# Substitutions in a minibinder against a Synechococcus fibrillin-domain protein

A tryptophan set among the leucines of a helix stands out at this site, next to strands rich in nonpolar side chains. The target is a plastid lipid-associated protein/fibrillin conserved domain-containing protein from an unclassified Synechococcus, and the binder has 86 residues. All structures and outcomes here come from calculation, and none has been measured.

Target sequence: MLQSPMISAVPGSPAAALLAREGRSRREGSGIQIEQLPGCWMLQQTWTRSGDPPAPGTATLLRWLQASLILSHRDQGLSIVNQVCLAGFRLRFSGHAQLKGSRPLLMFSFTSLELSWSHQVLLQQSLPSPEAQRLPFFALIELNEQQGTLTARGRGGGLAQWSRKKPEAS

Starting binder: MTPREALLLLLFAFVSYFPPFDGGDSSDSFTPKDAFRVLRSIPSFDKDEIAEKLKKLKKRYPDDPAARIFVLMIKFIYGIDSEDEE

The predicted pose of the binder on its target:
């Protein structure tokens, strides 16, 4: 359900549009500014490096796990959290992120892991930092304010799209 | 679903679909394929065998954050004391 069920354009997939946008972002940058990034971003869809859909059932699993990327302002750069939740468990990775270059790259490292059950911490560990040349990153492709979507390519080549979670309705 | 099954699904999903698990720039990175291979083999092993497997995995990927996270989570899920793997 997290992917658009309505249409895939010819040559038809949502990934084809994303790959075209990525081409422009590589030459001109995405225009994304750090002030746009804070929020809770719910993972909607992933694709392989070439833009093919992942294994069947992946979108349903990601939605079931409530996979999310949470970005917050810090004095310098951003705080970053990736988390998944299932059956009362929450697995959360927390760390620091910053933008680099004109695309930009969201460079990050996770410094802690936390596993909880119904708000009780079961496991909390510090994580080793990768060497600088191995830092994970998202090469940002597009942030669409009207749709509330963020798209990026990860260092390993996979593509991802998130939607901003809206606050509780007023 | 059992708590163990839920935790294994969380770990598998995180390894498969999130950095830092999406492969690096070298063949000595711990990948989702590597994690899946280990996960599929675990039902055949007792606790001591799992601990030994995790020791080998740490030695194979000593500086890989994905491997470190995977080892930590499997130890937690199966109740393996970190001192037992030494």
């Amino acid at each position: 359900m997290l992917q658009s069920p309505m249409i895939s354009a010819v040559p038809g997939s949502p990934a084809a549009a994303l790959l075209a946008r990525e081409g422009r972002s590589r030459r001109e940058g995405s225009g994304i500014q750090i002030e746009q990034l804070p929020g809770c971003w719910m993972l909607q869809q992933t694709w392989t490096r070439s833009g093919d859909p992942p294994a069947p059932g992946t979108a349903t699993l990601l939605r079931w796990l409530q996979a999310s990327l949470i970005l917050s302002h810090r004095d310098q750069g951003l705080s970053i959290v990736n988390q998944v939740c299932l059956a009362g468990f929450r697995l959360r990775f927390s760390g620091h992120a910053q933008l680099k270059g004109s695309r930009p790259l969201l460079m990050f490292s996770f410094t802690s892991l936390e596993l909880s059950w119904s708000h009780q911490v079961l496991l909390q560990q510090s994580l080793p930092s990768p060497e600088a040349q191995r830092l994970p990153f998202f090469a940002l492709i597009e942030l669409n304010e009207q749709q509330g979507t963020l798209t990026a390519r990860g260092r390993g080549g996979g593509l991802a799209q998130w939607s901003r979670k809206k606050p509780e309705a007023s | 679903m059992t708590p163990r099954e839920a935790l294994l699904l969380l770990l598998f999903a995180f390894v498969s679909y999130f950095p830092p698990f999406d492969g690096g720039d070298s063949s000595d990175s711990f990948t989702p394929k590597d994690a899946f291979r280990v996960l599929r083999s675990i039902p055949s092993f007792d606790k001591d065998e799992i601990a030994e497997k995790l020791k080998k995995l740490k030695k194979r990927y000593p500086d890989d954050p994905a491997a470190r996270i995977f080892v930590l989570m499997i130890k937690f899920i199966y109740g393996i004391d970190s001192e037992d793997e030494e």

Each mutant is compared with the parent, the best design up to that point. Substitutions are always in the binder, and the residues they contact belong to the target.

## 1. Position 76

Phenylalanine 76 to methionine replaces a helix 4 ring that rests on target Leu115, Leu122 and Leu123. The substitution is predicted to be very harmful and is dropped. No reliable complex emerges, perhaps because a flexible chain covers these leucines less well than a broad ring.

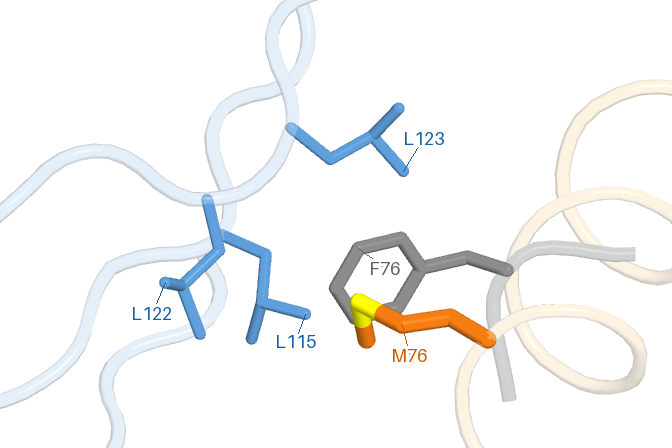
Phenylalanine 76 to methionine beside Leu115, Leu122 and Leu123, with the old side chain gray, the new one orange and target residues blue. Each close-up shows one of several predicted models, with close polar atoms joined by dashes; a bond that most other predictions lack is treated as absent in the text.

## 2. Position 14

In helix 1, phenylalanine 14 to lysine alters a contact with target Asn82, Val84, Leu91 and Phe93. The mutant is predicted to bind more weakly, so the parent stays. Its placement is uncertain, but burying a charge on this mostly nonpolar patch is probably costly.

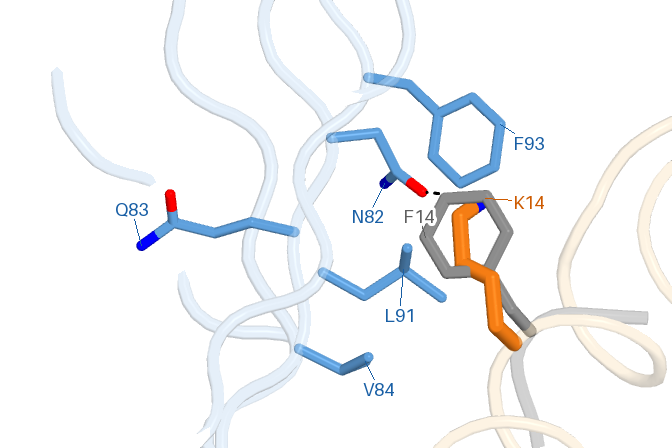
Phenylalanine 14 to lysine near target Asn82, Val84, Leu91 and Phe93.

## 3. Positions 6 and 72

Alanine 6 to isoleucine accompanies leucine 72 to isoleucine. The old residues touch target Phe89 and Gln125, respectively. The pair is predicted to be helpful and is carried forward. Ile6 reaches Leu86 as well as Phe89, while Ile72 stays on Gln125. Fuller nonpolar packing at position 6 may explain the gain, although neither substitution is tested alone.

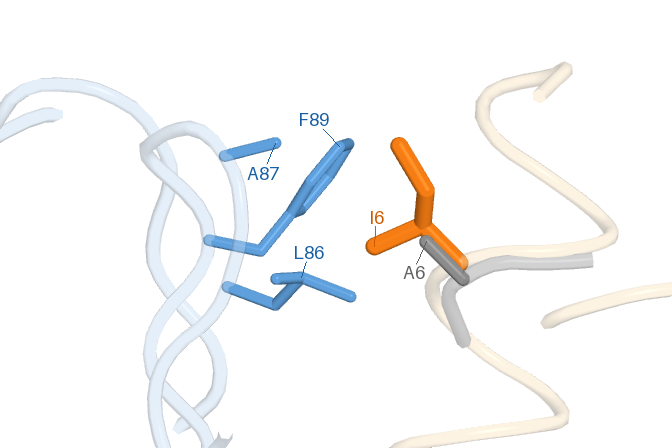
Alanine 6 to isoleucine beside target Leu86, Ala87 and Phe89.

## 4. Positions 17 and 21

Tyrosine 17 to arginine changes a residue lying against target Leu43, Leu62 and Asn82, and phenylalanine 21 to valine shortens a loop residue on Phe110 and Pro136. Much weaker binding is predicted, and both are discarded. The model finds no dependable pose. Arginine's charge may sit poorly among the leucines, though the valine could also contribute.

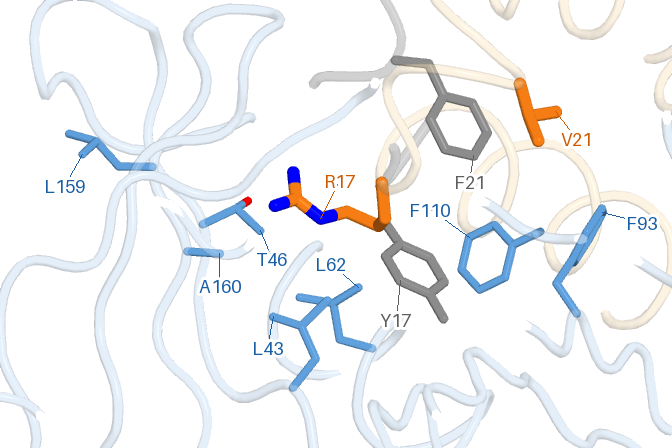
Tyrosine 17 to arginine and phenylalanine 21 to valine, with target Leu43, Leu62, Phe93 and Phe110.

## 5. Positions 1 and 10

Methionine 1 to alanine is paired with leucine 10 to glutamate. Met1 only grazes target Trp64 and Leu86, whereas Leu10 nestles against Val84, Cys85, Leu86 and Phe89. The combination is predicted to be strongly harmful and is not kept. The complex cannot be placed with confidence, plausibly because a carboxylate finds no partner in Leu10's greasy surroundings.

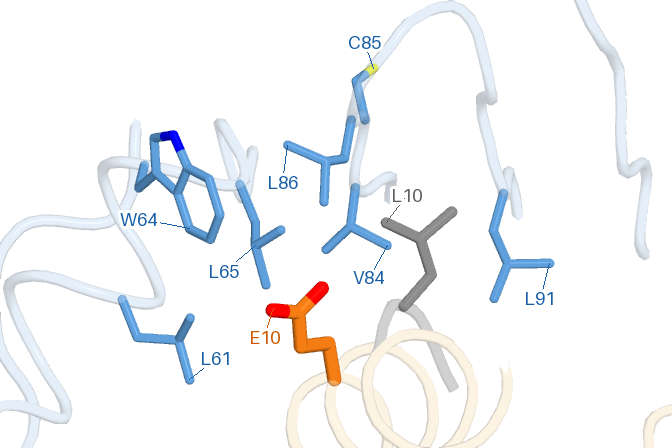
Leucine 10 to glutamate, overlaid on the parent's pose, near target Val84, Cys85 and Leu86.

## 6. Positions 3, 14, 21 and 73

This mutant combines proline 3 to glutamate, phenylalanine 14 to glutamine, phenylalanine 21 to tyrosine and methionine 73 to glycine. In the parent, Pro3 touches target Phe89, Phe14 touches Phe93, Phe21 meets Phe110 and Pro136, and Met73 meets Leu91 and Leu113. It is predicted to bind more weakly and is set aside. Glu3 stays on Phe89 and Gln14 hydrogen-bonds to the Leu91 backbone, but Tyr21 and Gly73 make no lasting contact. Glycine may both leave a cavity and loosen helix 4.

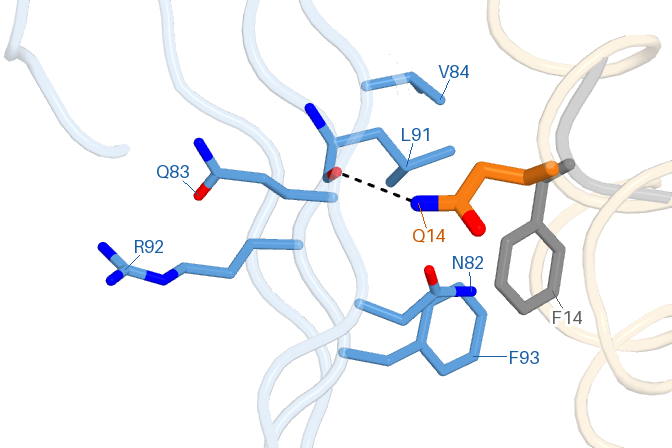
Phenylalanine 14 to glutamine near target Val84, Leu91 and Phe93.

## 7. Positions 11, 14, 68 and 73

Leucine 11 to arginine, phenylalanine 14 to asparagine, arginine 68 to glutamine and methionine 73 to alanine come together. The old residues respectively brush target Leu91, touch Phe93, rest on Pro128, and contact Leu91 and Leu113. The set is predicted to be very harmful, leaving the parent in place. No convincing pose results. Added polarity and lost bulk around Leu91 and Phe93 are likely causes.

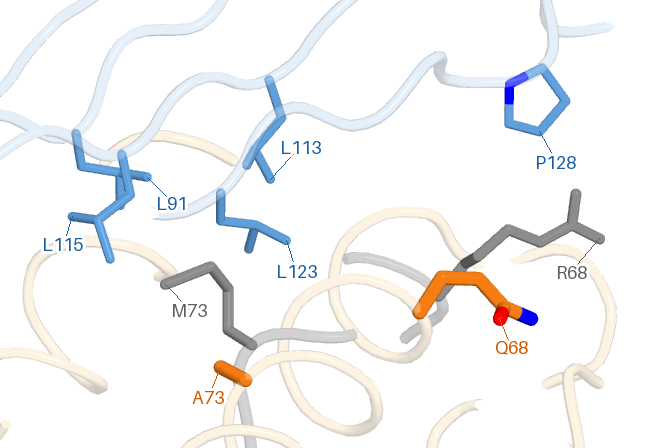
Methionine 73 to alanine and arginine 68 to glutamine, overlaid on the parent's pose, with target Leu91, Leu113 and Pro128.

## 8. Position 65

Proline 65 to glutamine changes a helix 4 residue that has no persistent target contact in the parent. This mutant is predicted to bind much more tightly and becomes the parent. Gln65 hydrogen-bonds to the backbone of target Phe110 and Pro128, and lies against Phe110 and Pro130. Elsewhere, binder Asp28 gains a salt bridge with Arg134. Unlike proline, glutamine can donate hydrogen bonds, which probably anchors the helix to this exposed backbone.

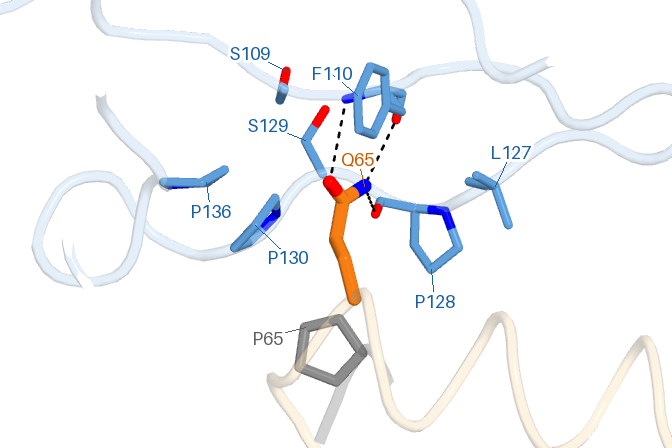
Proline 65 to glutamine beside target Phe110, Pro128 and Pro130.

## 9. Positions 14, 16, 17 and 18

Helix 1 receives phenylalanine 14 to alanine, serine 16 to isoleucine, tyrosine 17 to glutamine and phenylalanine 18 to alanine. Beforehand, Phe14 touches target Phe93, Ser16 has no steady partner, Tyr17 meets Thr58 and Leu62, and Phe18 meets Leu43 and Asn82. The group is predicted to be helpful and is adopted. Ala14 retains Phe93, Ile16 reaches Thr58, and Gln17 touches Leu62 and hydrogen-bonds to Asn82, while Ala18 loses contact. Shedding bulky rings may let the helix seat better, but the credit is shared.

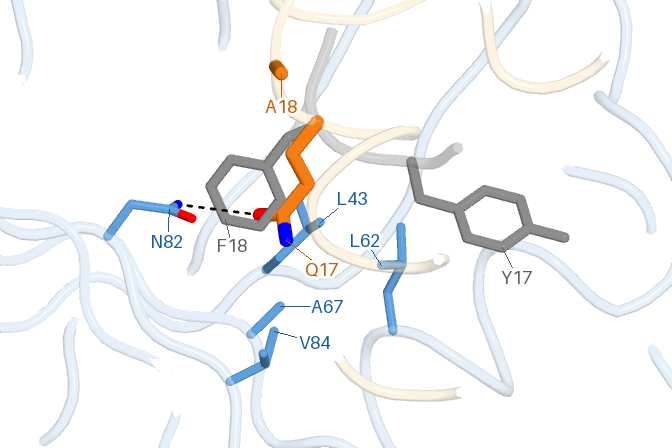
Tyrosine 17 to glutamine and phenylalanine 18 to alanine, with the old binder overlaid on the new pose, near target Leu43, Leu62 and Asn82.

## 10. Positions 15, 19, 21 and 73

The substitutions are valine 15 to leucine, proline 19 to tyrosine, phenylalanine 21 to aspartate and methionine 73 to leucine. Val15 has no regular partner, and Pro19 skims target Pro136, Arg155 and Gly156. Phe21 now lies against residues including Leu43, Phe138 and Trp162, and Met73 against Leu91 and Leu113. Tighter binding is predicted, and this mutant becomes the parent. Tyr19 settles on Phe110 and Pro136, Asp21 makes only glancing contacts, Leu73 keeps methionine's partners, and Leu15 stays clear. The new ring may help offset the lost one, though the contacts do not fully explain the gain.

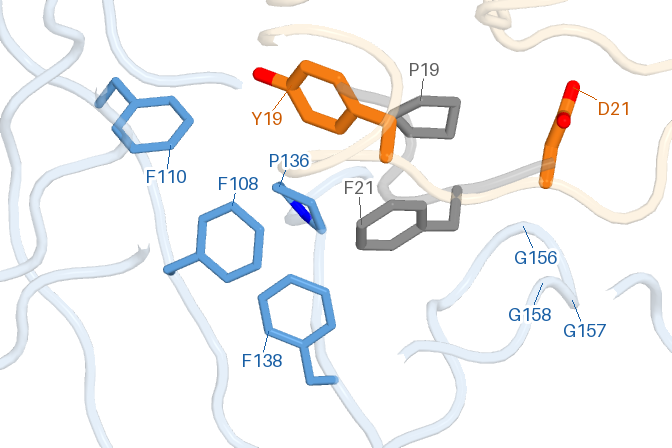
Phenylalanine 21 to aspartate and proline 19 to tyrosine, with target Phe110, Pro136 and Phe138.

## 11. Position 68

Arginine 68 to isoleucine removes a charge from a residue resting on target Pro128. It is predicted to be harmless, but brings no gain and is not retained. Ile68 touches the same proline, suggesting that this contact needs no charge.

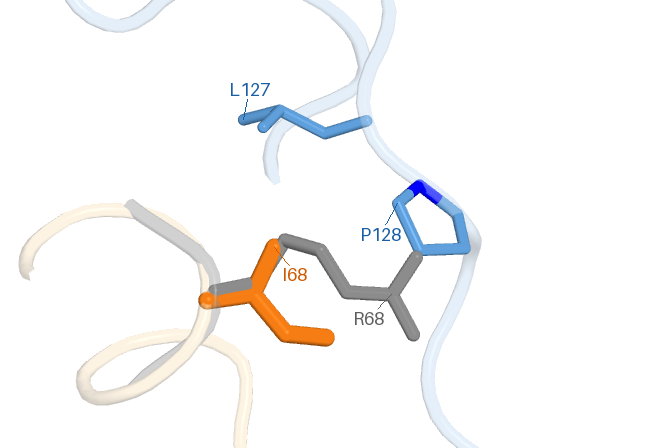
Arginine 68 to isoleucine beside target Leu127 and Pro128.

## 12. Position 11

Leucine 11 to valine trims a side chain that just reaches target Leu91. Predicted binding is essentially unchanged, and the parent stands. Valine's contact is equally faint, so little seems to depend on this difference in size.

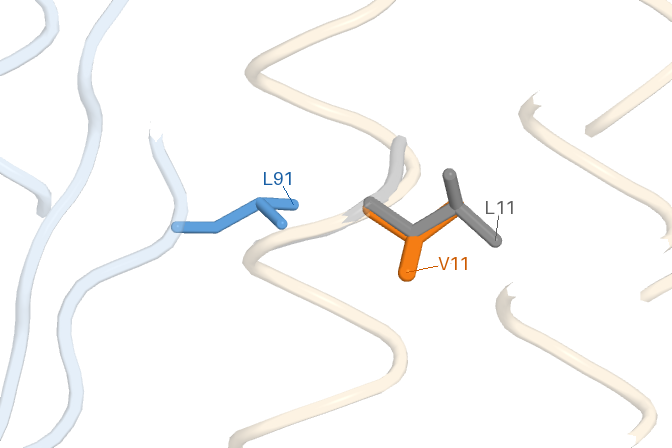
Leucine 11 to valine near target Leu91.

## 13. Positions 17, 28, 63 and 76

Glutamine 17 to valine joins aspartate 28 to glutamate, aspartate 63 to histidine and phenylalanine 76 to leucine. In this parent, Gln17 hydrogen-bonds to target Asn82, Trp162 and the backbone of Ser68 and Leu69. Asp28 grazes Arg134, Asp63 touches Pro130 and Arg134 and bonds to the Glu131 backbone, and Phe76 covers its leucine patch. The mutant is predicted to bind more weakly and is dropped. Val17 and His63 lose the hydrogen bonds, and Leu76 touches only Leu123. These losses apparently outweigh a salt bridge from Glu28 to Arg134.

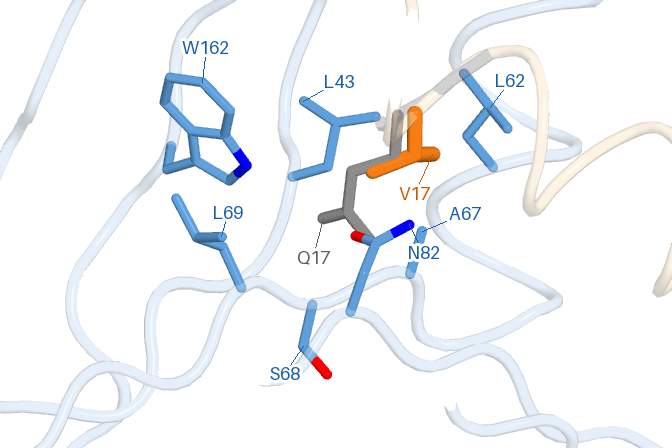
Glutamine 17 to valine near target Ser68, Leu69, Asn82 and Trp162.

## 14. Positions 29 and 37

Serine 29 to aspartate and arginine 37 to lysine alter residues without stable target contacts. The pair is predicted to be neutral and is not carried forward. Asp29 forms salt bridges with target Arg134 and Arg155, while Lys37 remains uninvolved. Competition from water may leave such charge pairs worth little.

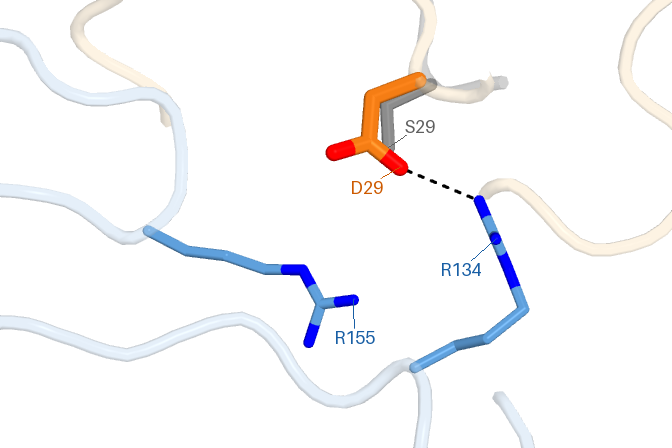
Serine 29 to aspartate beside target Arg134 and Arg155.

## 15. Positions 7, 14, 65 and 73

Leucine 7 to tyrosine, alanine 14 to tyrosine, glutamine 65 to tyrosine and leucine 73 to phenylalanine all introduce rings. Leu7 contacts target Phe89 and Leu115; Ala14, Asn82, Val84 and Phe93; Gln65, Phe110 and Pro128; and Leu73, Leu91 and Leu113. The combination is predicted to be harmful, and the parent is kept. The rings find new neighbors, but Tyr65 loses the hydrogen bond to Pro128, and the bonds from binder positions 14 and 17 to Asn82 disappear. Extra bulk may disturb the polar fit.

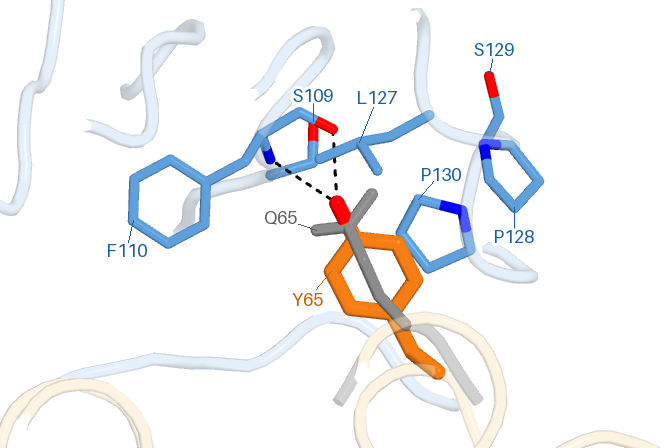
Glutamine 65 to tyrosine beside target Phe110, Pro128 and Pro130.

## What the target favors

The best design is mutant 10, which also carries the substitutions of mutants 3, 8 and 9. It has a confidently modelled interface and is predicted to bind far more tightly than the starting binder.

Final binder: MTPREILLLLLFAALIQAYPDDGGDSSDSFTPKDAFRVLRSIPSFDKDEIAEKLKKLKKRYPDDQAARIFVILIKFIYGIDSEDEE

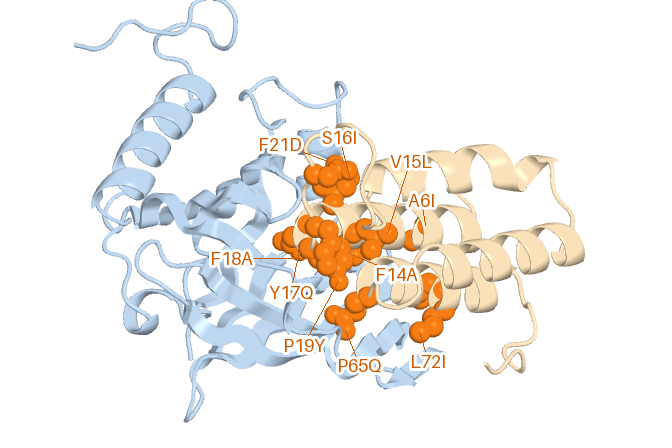
The final complex, with the target pale blue, the binder pale orange and side chains that differ from the start as orange spheres.

The predictions favor nonpolar packing from binder helices 1 and 4. Ile6, Leu7 and Leu10 gather around target Phe89, Ile69 and Leu73 meet Leu113, and the ring of Phe76 spans Leu115, Leu122 and Leu123. In the binder's loop, Tyr19 covers Phe110 and Pro136.

They also favor well-placed hydrogen bonds. The clearest single gain is binder Gln65, which engages the target backbone at Phe110 and Pro128. Support for Gln17 near target Asn82 and Trp162, and for a small Ala14 beside it, comes only from combined substitutions.

The predictions disfavor lysine at binder position 14 and loss of the ring at 76. Less certainly, they argue against charge at 10 or 17, glycine or alanine at 73, and adding several rings at once. Conservative change at 11, removing the charge at 68 and extra salt bridges from 29 appear to offer little.